# Fitting a minibinder to glutamine-dependent NAD(+) synthetase

How does a small protein grip a surface that mixes backbone hydrogen-bonding groups, greasy side chains and charges of both signs? Covering the greasy parts releases water, but any polar group buried along the way needs a new partner. This is the problem posed by our target, a sequence from a glutamine-dependent NAD(+) synthetase of Opisthokonta.

The target: MGRKVTVATCALNQWALDFEGNLQRILKSIEIAKRKGARYRLGPELEICGYGCWDHYYESDTLLHSLQVLAALLDSPVTQDIICDVGLPVMHRNVRYNCRVIFLNRKILLIRPKMALANEGNYRELRWFTPWSRNRQTEEYFLPRMIQDVTKQWPPYPQMEATSAREPDCVSGTSFDS

The starting binder, 71 residues long: HHHHHDDDDDDDDDQEEIAREFRDNIKEIFENAKGNPDFNDDWVMKLIRWLADADEIEIVKPGDEDIVEEE

The predicted pose of the binder on its target:
Amino acid sequence: MGRKVTVATCALNQWALDFEGNLQRILKSIEIAKRKGARYRLGPELEICGYGCWDHYYESDTLLHSLQVLAALLDSPVTQDIICDVGLPVMHRNVRYNCRVIFLNRKILLIRPKMALANEGNYRELRWFTPWSRNRQTEEYFLPRMIQDVTKQWPPYPQMEATSAREPDCVSGTSFDS
Amino acid sequence: HHHHHDDDDDDDDDQEEIAREFRDNIKEIFENAKGNPDFNDDWVMKLIRWLADADEIEIVKPGDEDIVEEE
Repeated sequence: MGRKVTVATCALNQWALDFEGNLQRILKSIEIAKRKGARYRLGPELEICGYGCWDHYYESDTLLHSLQVLAALLDSPVTQDIICDVGLPVMHRNVRYNCRVIFLNRKILLIRPKMALANEGNYRELRWFTPWSRNRQTEEYFLPRMIQDVTKQWPPYPQMEATSAREPDCVSGTSFDS
Repeated sequence: HHHHHDDDDDDDDDQEEIAREFRDNIKEIFENAKGNPDFNDDWVMKLIRWLADADEIEIVKPGDEDIVEEE
């Protein structure tokens, strides 16, 4: 039996630091994804603040406004009943990571920091972000209060991603065959 | 979702990468959700499991024409 799942991927004309405009384009892309039957919407890297913020990634206002957009996305009825995978900078223990935040129905499911950063040509990601070095390790991430107020998730949830070294076996429900 | 913009350039490679990312994320989400009290809601686990059991993944790109409309 072949079960088919629809996944939407998006190319957006996000503008650096245009948080309100970026928010509206993200919401629109999710609406269209749902209309096309998608149950998972994968957005562009750093779509919330824009990929070209350059040294503005260091600014606290950039991080704050990114969190405000994330809170608005979490709170919106548009993002209900579809898993949303959005890109934004995340500070964790005073380190800035280029992250994807994956959420469903007002709950953050996973925060996945980028491990391989672009650092060639005209774009030098290592200038602003640190690659995640704890492959296959999970760290507790403490949600900012603004996000806690929307998600009602309390520490230590959600976790910054590293895959557990232990994989489930097939008898205990390992992989998608079970 | 059966839209082609140009000849078959990198679309197949992009779709394979997207499908791989989806499967990796869903697998990790499913493992993290098992035993997590924040996800006691059976319908959330049903959706995650339903996605994890996918035999075929269809990729659609709603942003090319539908989103970049005027202003």

All structures and binding effects here come from computation, not measurement.

The binder lays a strand alongside the target's strand around Val5 and Val7, with helices covering the neighbouring surface. Each step changes binder residues and is compared with the reference, the best design so far.

## 1. Asn36 to Ser and Leu47 to Met

The binder's loop residue Asn36 rests against target Tyr157, and Leu47, in the second helix, against target Leu104. How do Ser and Met here affect the predicted favourability of binding?

It is essentially unaffected, so the starting design remains the reference. Each replacement keeps its partner, probably because Ser is still small and polar and Met still hydrophobic.

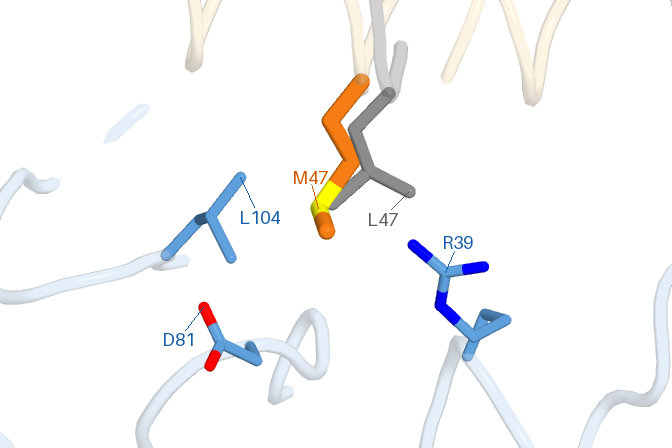
Leu47 to Met near target Arg39, Asp81 and Leu104, with the old side chain gray, the new one orange and target residues blue. The close-ups each come from a single predicted structure, whose polar contacts are dashed; the discussion ignores those that don't recur across predictions.

## 2. Asn32 to Met

Asn32, in the first helix, only grazes target Leu110. Is predicted binding gained or reduced with Met?

Neither, and the change is dropped. Met reaches target Gln159 and binder Asp38 meets target Gln153, but binder Ile26 leaves target Tyr40. These shifts may simply cancel.

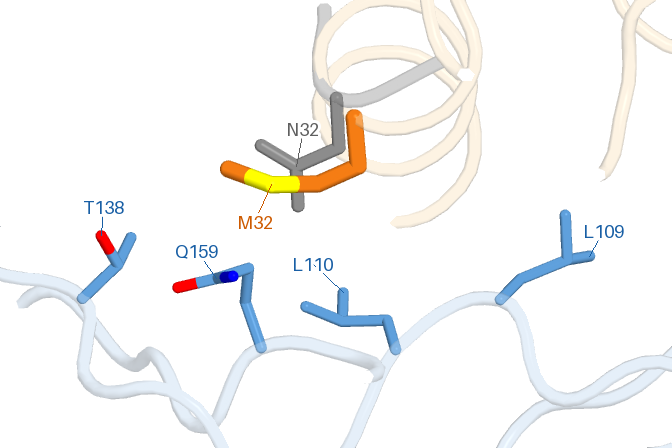
Asn32 to Met with target Leu109, Leu110, Thr138 and Gln159.

## 3. Val44 to Ile

Val44, in the second helix, brushes target Leu104. Should the Ile version be considered a gain-of-binding variant?

No, modelled binding is neutral, and Val stays. Despite some new contacts elsewhere, Ile itself still only skims Leu104, so its extra carbon probably buries little.

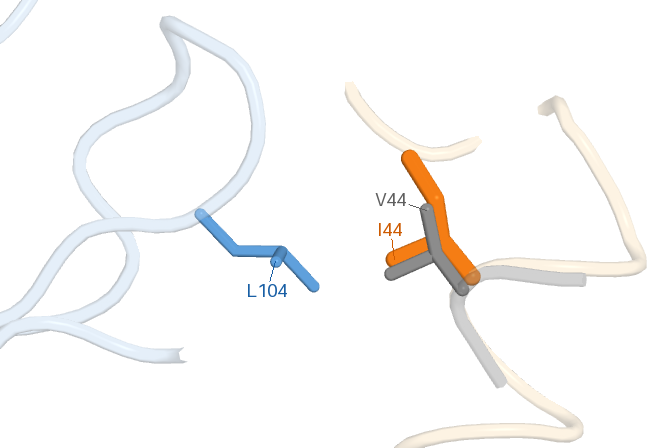
Val44 to Ile beside target Leu104.

## 4. Glu21 to Gln and Leu47 to Ile

Glu21, in the first helix, touches target Leu42 and forms a salt bridge with target Arg100, while lying near the like charge of target Asp85. Leu47 contacts target Leu104. Does the variant with Gln21 and Ile47 retain less predicted affinity than the reference?

No, it holds more and becomes the reference. Gln21 has no lasting partner, Ile47 keeps Leu104, and binder Trp50 picks up target Arg39. Relief from repulsion by Asp85 may outweigh the lost salt bridge, but the branched Ile could equally be responsible.

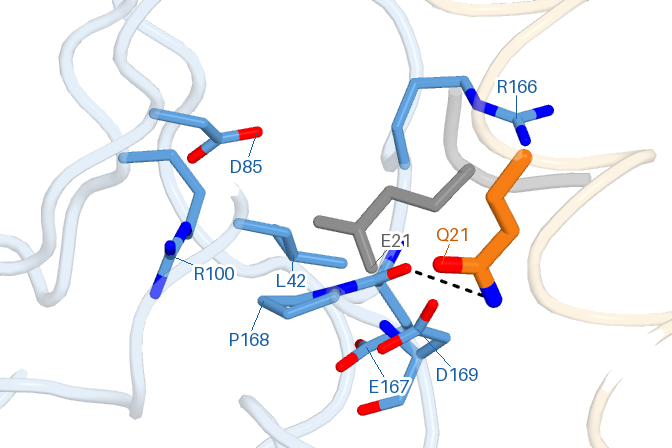
Glu21 to Gln with target Leu42, Asp85, Arg100 and Arg166.

## 5. Glu65 to Leu and Asp66 to Lys

In the third helix, Glu65 makes no persistent contact with the target, while Asp66 lies against target Ile32. What do Leu65 and Lys66 do to the computed favourability of binding?

It goes down sharply, and both are discarded. Leu65 reaches target Leu12, Ser29 and Ile32, while Lys66 loses touch. Replacing these acids may be costly beside a target helix bearing Lys28, Arg35 and Lys36, whatever hydrophobic contact is added.

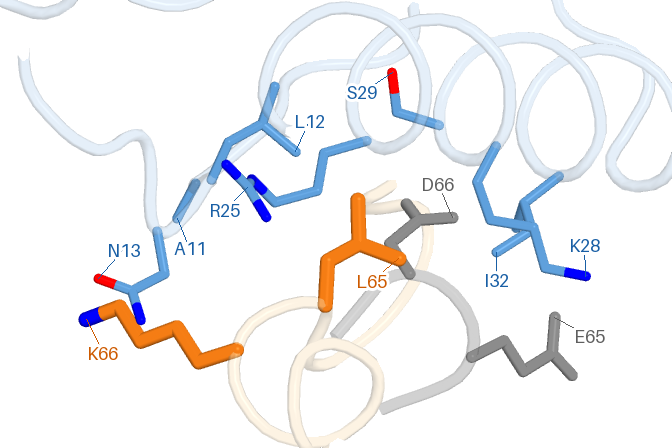
Glu65 to Leu and Asp66 to Lys, with the old binder laid onto the new pose, near target Leu12, Lys28, Ser29 and Ile32.

## 6. Ile18 to Leu and Val60 to Gly

Ile18, in the first helix, contacts target Thr9. Val60, in the strand, covers target Thr6 and Ala8 and pairs its backbone with target Val7 and Thr9. Do Leu18 and Gly60 raise or reduce expected binding?

They reduce it greatly, so the reference stands. Leu18 only grazes target Thr9 and Leu42, and Gly60 keeps the backbone pairing but has no side chain to cover anything. Glycine also makes strands floppier, so it is a plausible culprit, though Leu18 may contribute.

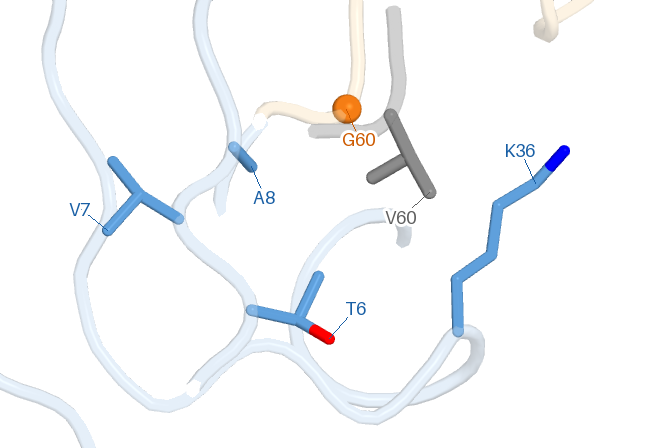
Val60 to Gly with target Thr6, Val7, Ala8 and Lys36.

## 7. Asn25 to Lys and Asp55 to Gln

Asn25, in the first helix, hydrogen-bonds to target Tyr40. Asp55, just before the strand, touches target Gly2 and bonds to the backbone of target Arg3 through both side chain and backbone. Do Lys25 and Gln55 make a gain-of-binding variant?

No, it is predicted to lose binding and is set aside. Lys25 trades Tyr40 for a salt bridge with target Asp85, but also presses against the positive target Arg112. Gln55 keeps only the backbone pairing. Either loss of side-chain hydrogen bonding could explain the decline.

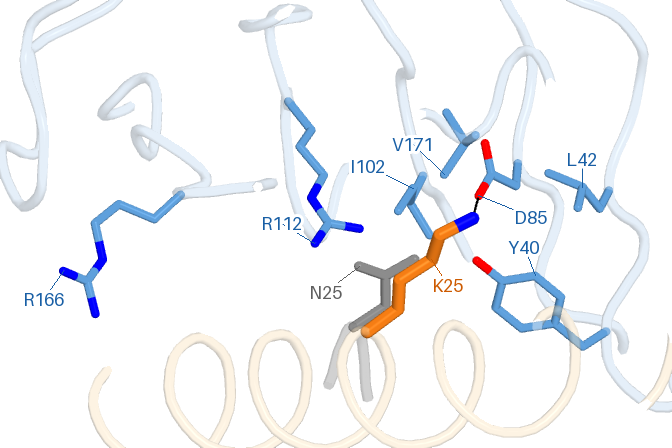
Asn25 to Lys with target Tyr40, Asp85, Ile102 and Arg112.

## 8. Asn25 to Asp and Glu28 to Trp

Asn25 has its bond to target Tyr40, and Glu28, a helical turn away, lies on target Leu110. With Asp25 and Trp28, does the binder retain less modelled affinity?

Yes, it retains less, and neither is kept. Asp25 forms a salt bridge with target Arg112 but sits near the negative target Asp85, and the Tyr40 bond again disappears. Trp28 spreads over target Leu110, Thr138 and Thr163. Together with step 7, this suggests that either charge at position 25 meets a repelling neighbour, although neither is tested alone.

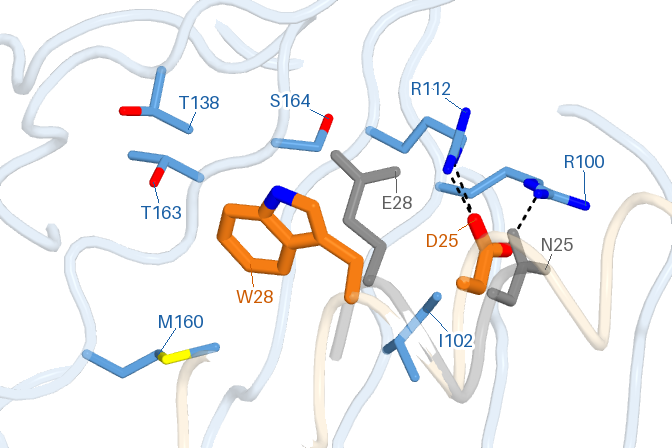
Asn25 to Asp and Glu28 to Trp with target Arg100, Ile102, Arg112, Thr138 and Thr163.

## 9. Asp38 to Glu and Glu65 to Leu

The loop residue Asp38 brushes target Lys107, and Glu65 has no regular partner. How does the predicted favourability of binding respond to Glu38 with Leu65?

It goes down, leaving the reference in place. Glu38 holds no contact, while Leu65 settles on target Cys10 and Ile32, and binder Pro62 exchanges Ile32 for Cys10. Leu65 appears in both this setback and step 5, which casts suspicion on it without isolating its effect.

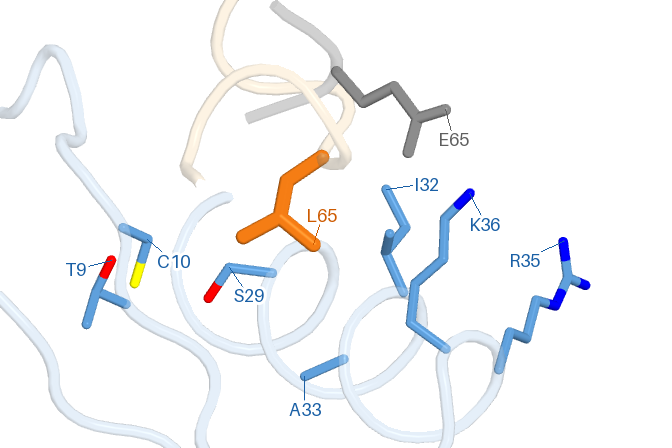
Glu65 to Leu with target Cys10, Ser29, Ile32 and Lys36.

## 10. Pro62 to Ile

Pro62, at the end of the strand, leans on target Ile32. Is computed binding gained or reduced with Ile?

Gained, and this design becomes the reference. Ile62 pairs its backbone with target Thr9 and Ala11 and nestles among target Cys10, Ile32, Ala33 and Lys36. Binder Asp64 also bonds to the backbone of Ala11. Proline lacks a backbone NH, so replacing it probably lets the sheet extend, while the branched side chain fills the space alongside.

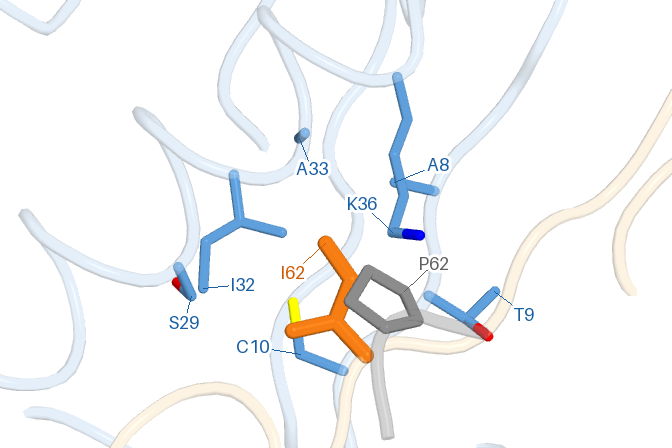
Pro62 to Ile with target Thr9, Cys10, Ile32, Ala33 and Lys36.

## 11. Ile57 to Phe and Glu58 to Asn

In the strand, Ile57 contacts target Val7. Glu58 pairs with the backbone of target Val5 and Val7, hydrogen-bonds to target Thr6 and forms a salt bridge with target Lys4. Should Phe57 with Asn58 count as a gain-of-binding variant?

Yes, it is predicted to gain binding, and both changes carry forward. Phe57 spans Val5 and Val7, while Asn58 keeps the hydrogen bonds without the salt bridge. Binder Phe22 takes over target Thr9 and Leu42 from Ile18. Fuller hydrophobic cover is a reasonable explanation, but the credit cannot be divided.

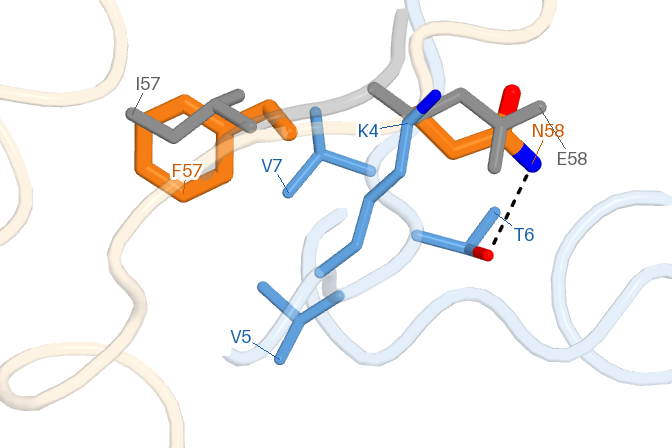
Ile57 to Phe and Glu58 to Asn along target Lys4, Val5, Thr6 and Val7.

## 12. Asn32 to Met and Val60 to Ile

Asn32 now skims target Leu109, Leu110, Gln159 and Glu161. Val60 keeps its strand pairing and touches target Lys36. Does the Met32 and Ile60 variant retain less expected affinity?

No, it retains about the same and is not adopted. Met32 remains peripheral. Ile60 preserves the pairing and adds target Thr6 and Ala8, while binder Ile62 loses target Cys10. Either branched residue seems acceptable at position 60.

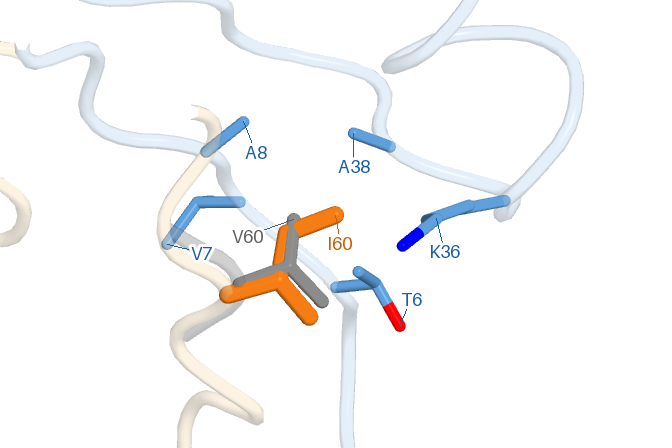
Val60 to Ile with target Thr6, Val7, Ala8 and Lys36.

## 13. His2 to Arg and Glu28 to Ser

His2, near the binder's N-terminus, has no settled contact. Glu28 touches target Leu110 and forms a salt bridge with target Arg112, close to the negative target Glu161. How do Arg2 and Ser28 affect the modelled favourability of binding?

It hardly moves, and the reference stays. Arg2 finds no partner either, and Ser28 only brushes Leu110 and Arg112. Losing an attraction and a repulsion together may leave little net effect.

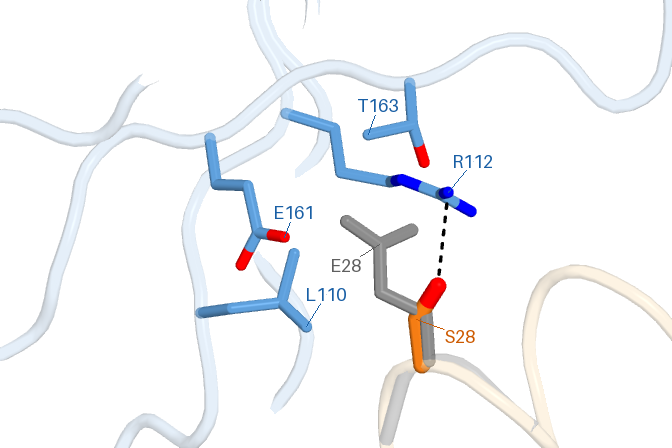
Glu28 to Ser with target Leu110, Arg112, Glu161 and Thr163.

## 14. Phe39 to Tyr and Phe57 to Lys

The loop residue Phe39 lies against target Lys107 and Leu109, and Phe57 covers target Val5 and Val7. Is predicted binding gained or reduced with Tyr39 and Lys57?

Reduced, by a wide margin, so both phenylalanines stay. Tyr39 keeps Leu109 and hydrogen-bonds to target Gln153 and the backbone of target Ile108. Lys57 holds only Val5, and binder Phe22 slips off target Thr9 and Leu42. A charge on this greasy patch is the likelier cause, though Tyr39 is not cleared.

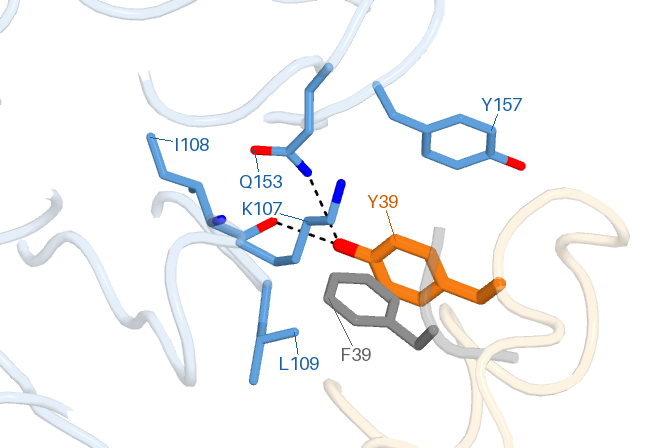
Phe39 to Tyr with target Lys107, Ile108, Leu109 and Gln153.

## 15. Glu70 to Asp

Glu70, in the third helix, touches target Lys28 and Ile32 and forms a salt bridge with target Arg35. Is the Asp version a gain-of-binding variant?

No, computed binding is neutral, and Glu remains. Asp keeps those contacts and adds a salt bridge to Lys28, but approaches target Glu31, whose like charge may offset the benefit.

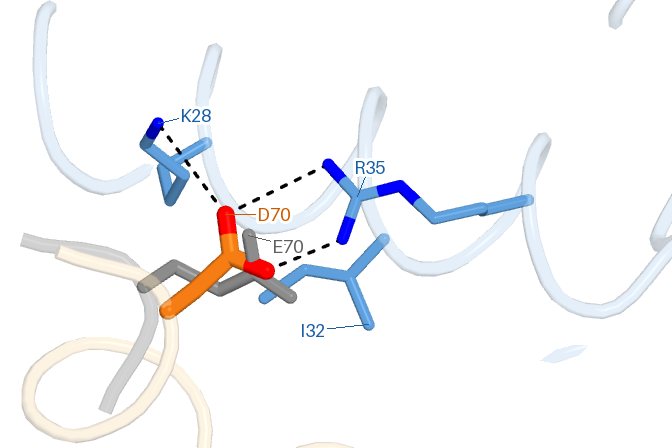
Glu70 to Asp with target Lys28, Ile32 and Arg35.

## What this target asks of a binder

The best design comes from step 11 and carries Glu21 to Gln, Leu47 to Ile, Ile57 to Phe, Glu58 to Asn and Pro62 to Ile. It is predicted to bind far better than the start, with a confidently modelled interface.

Its sequence: HHHHHDDDDDDDDDQEEIARQFRDNIKEIFENAKGNPDFNDDWVMKIIRWLADADEFNIVKIGDEDIVEEE

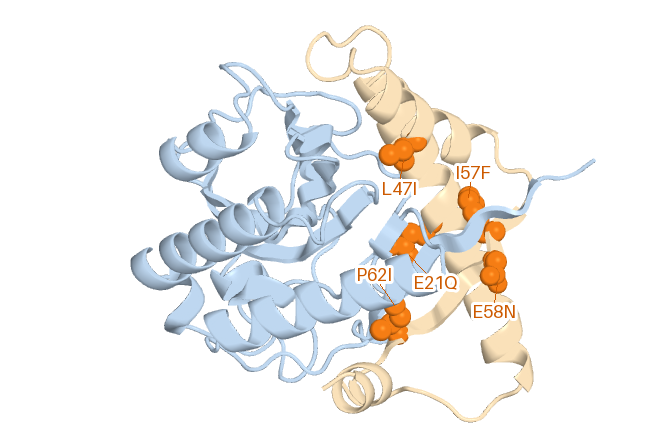
The whole final complex, with the target pale blue, the binder pale orange and side chains that differ from the start as orange spheres.

The predictions favor a binder strand, from residue 55 to 62, paired with the target from Arg3 to Ala11. The clearest single lesson is Ile in place of Pro at binder position 62, offering both a backbone NH and hydrophobic bulk. The favored strand also has Phe57 over the target valines and Val or Ile at 60. Around it, the binder's Phe22, Ile29, Phe39, Ile47 and Leu51 supply hydrophobic cover for target Tyr40, Leu42, Ile83, Ile102, Leu104 and Leu109.

Near target Asp85 and Arg112, the models favor neutral amides at binder positions 21 and 25, while either acid serves at 70, facing target Arg35. They caution against Gly at 60, Lys at 57, a charge at 25 and Leu at 65, though each of these warnings rests on paired changes.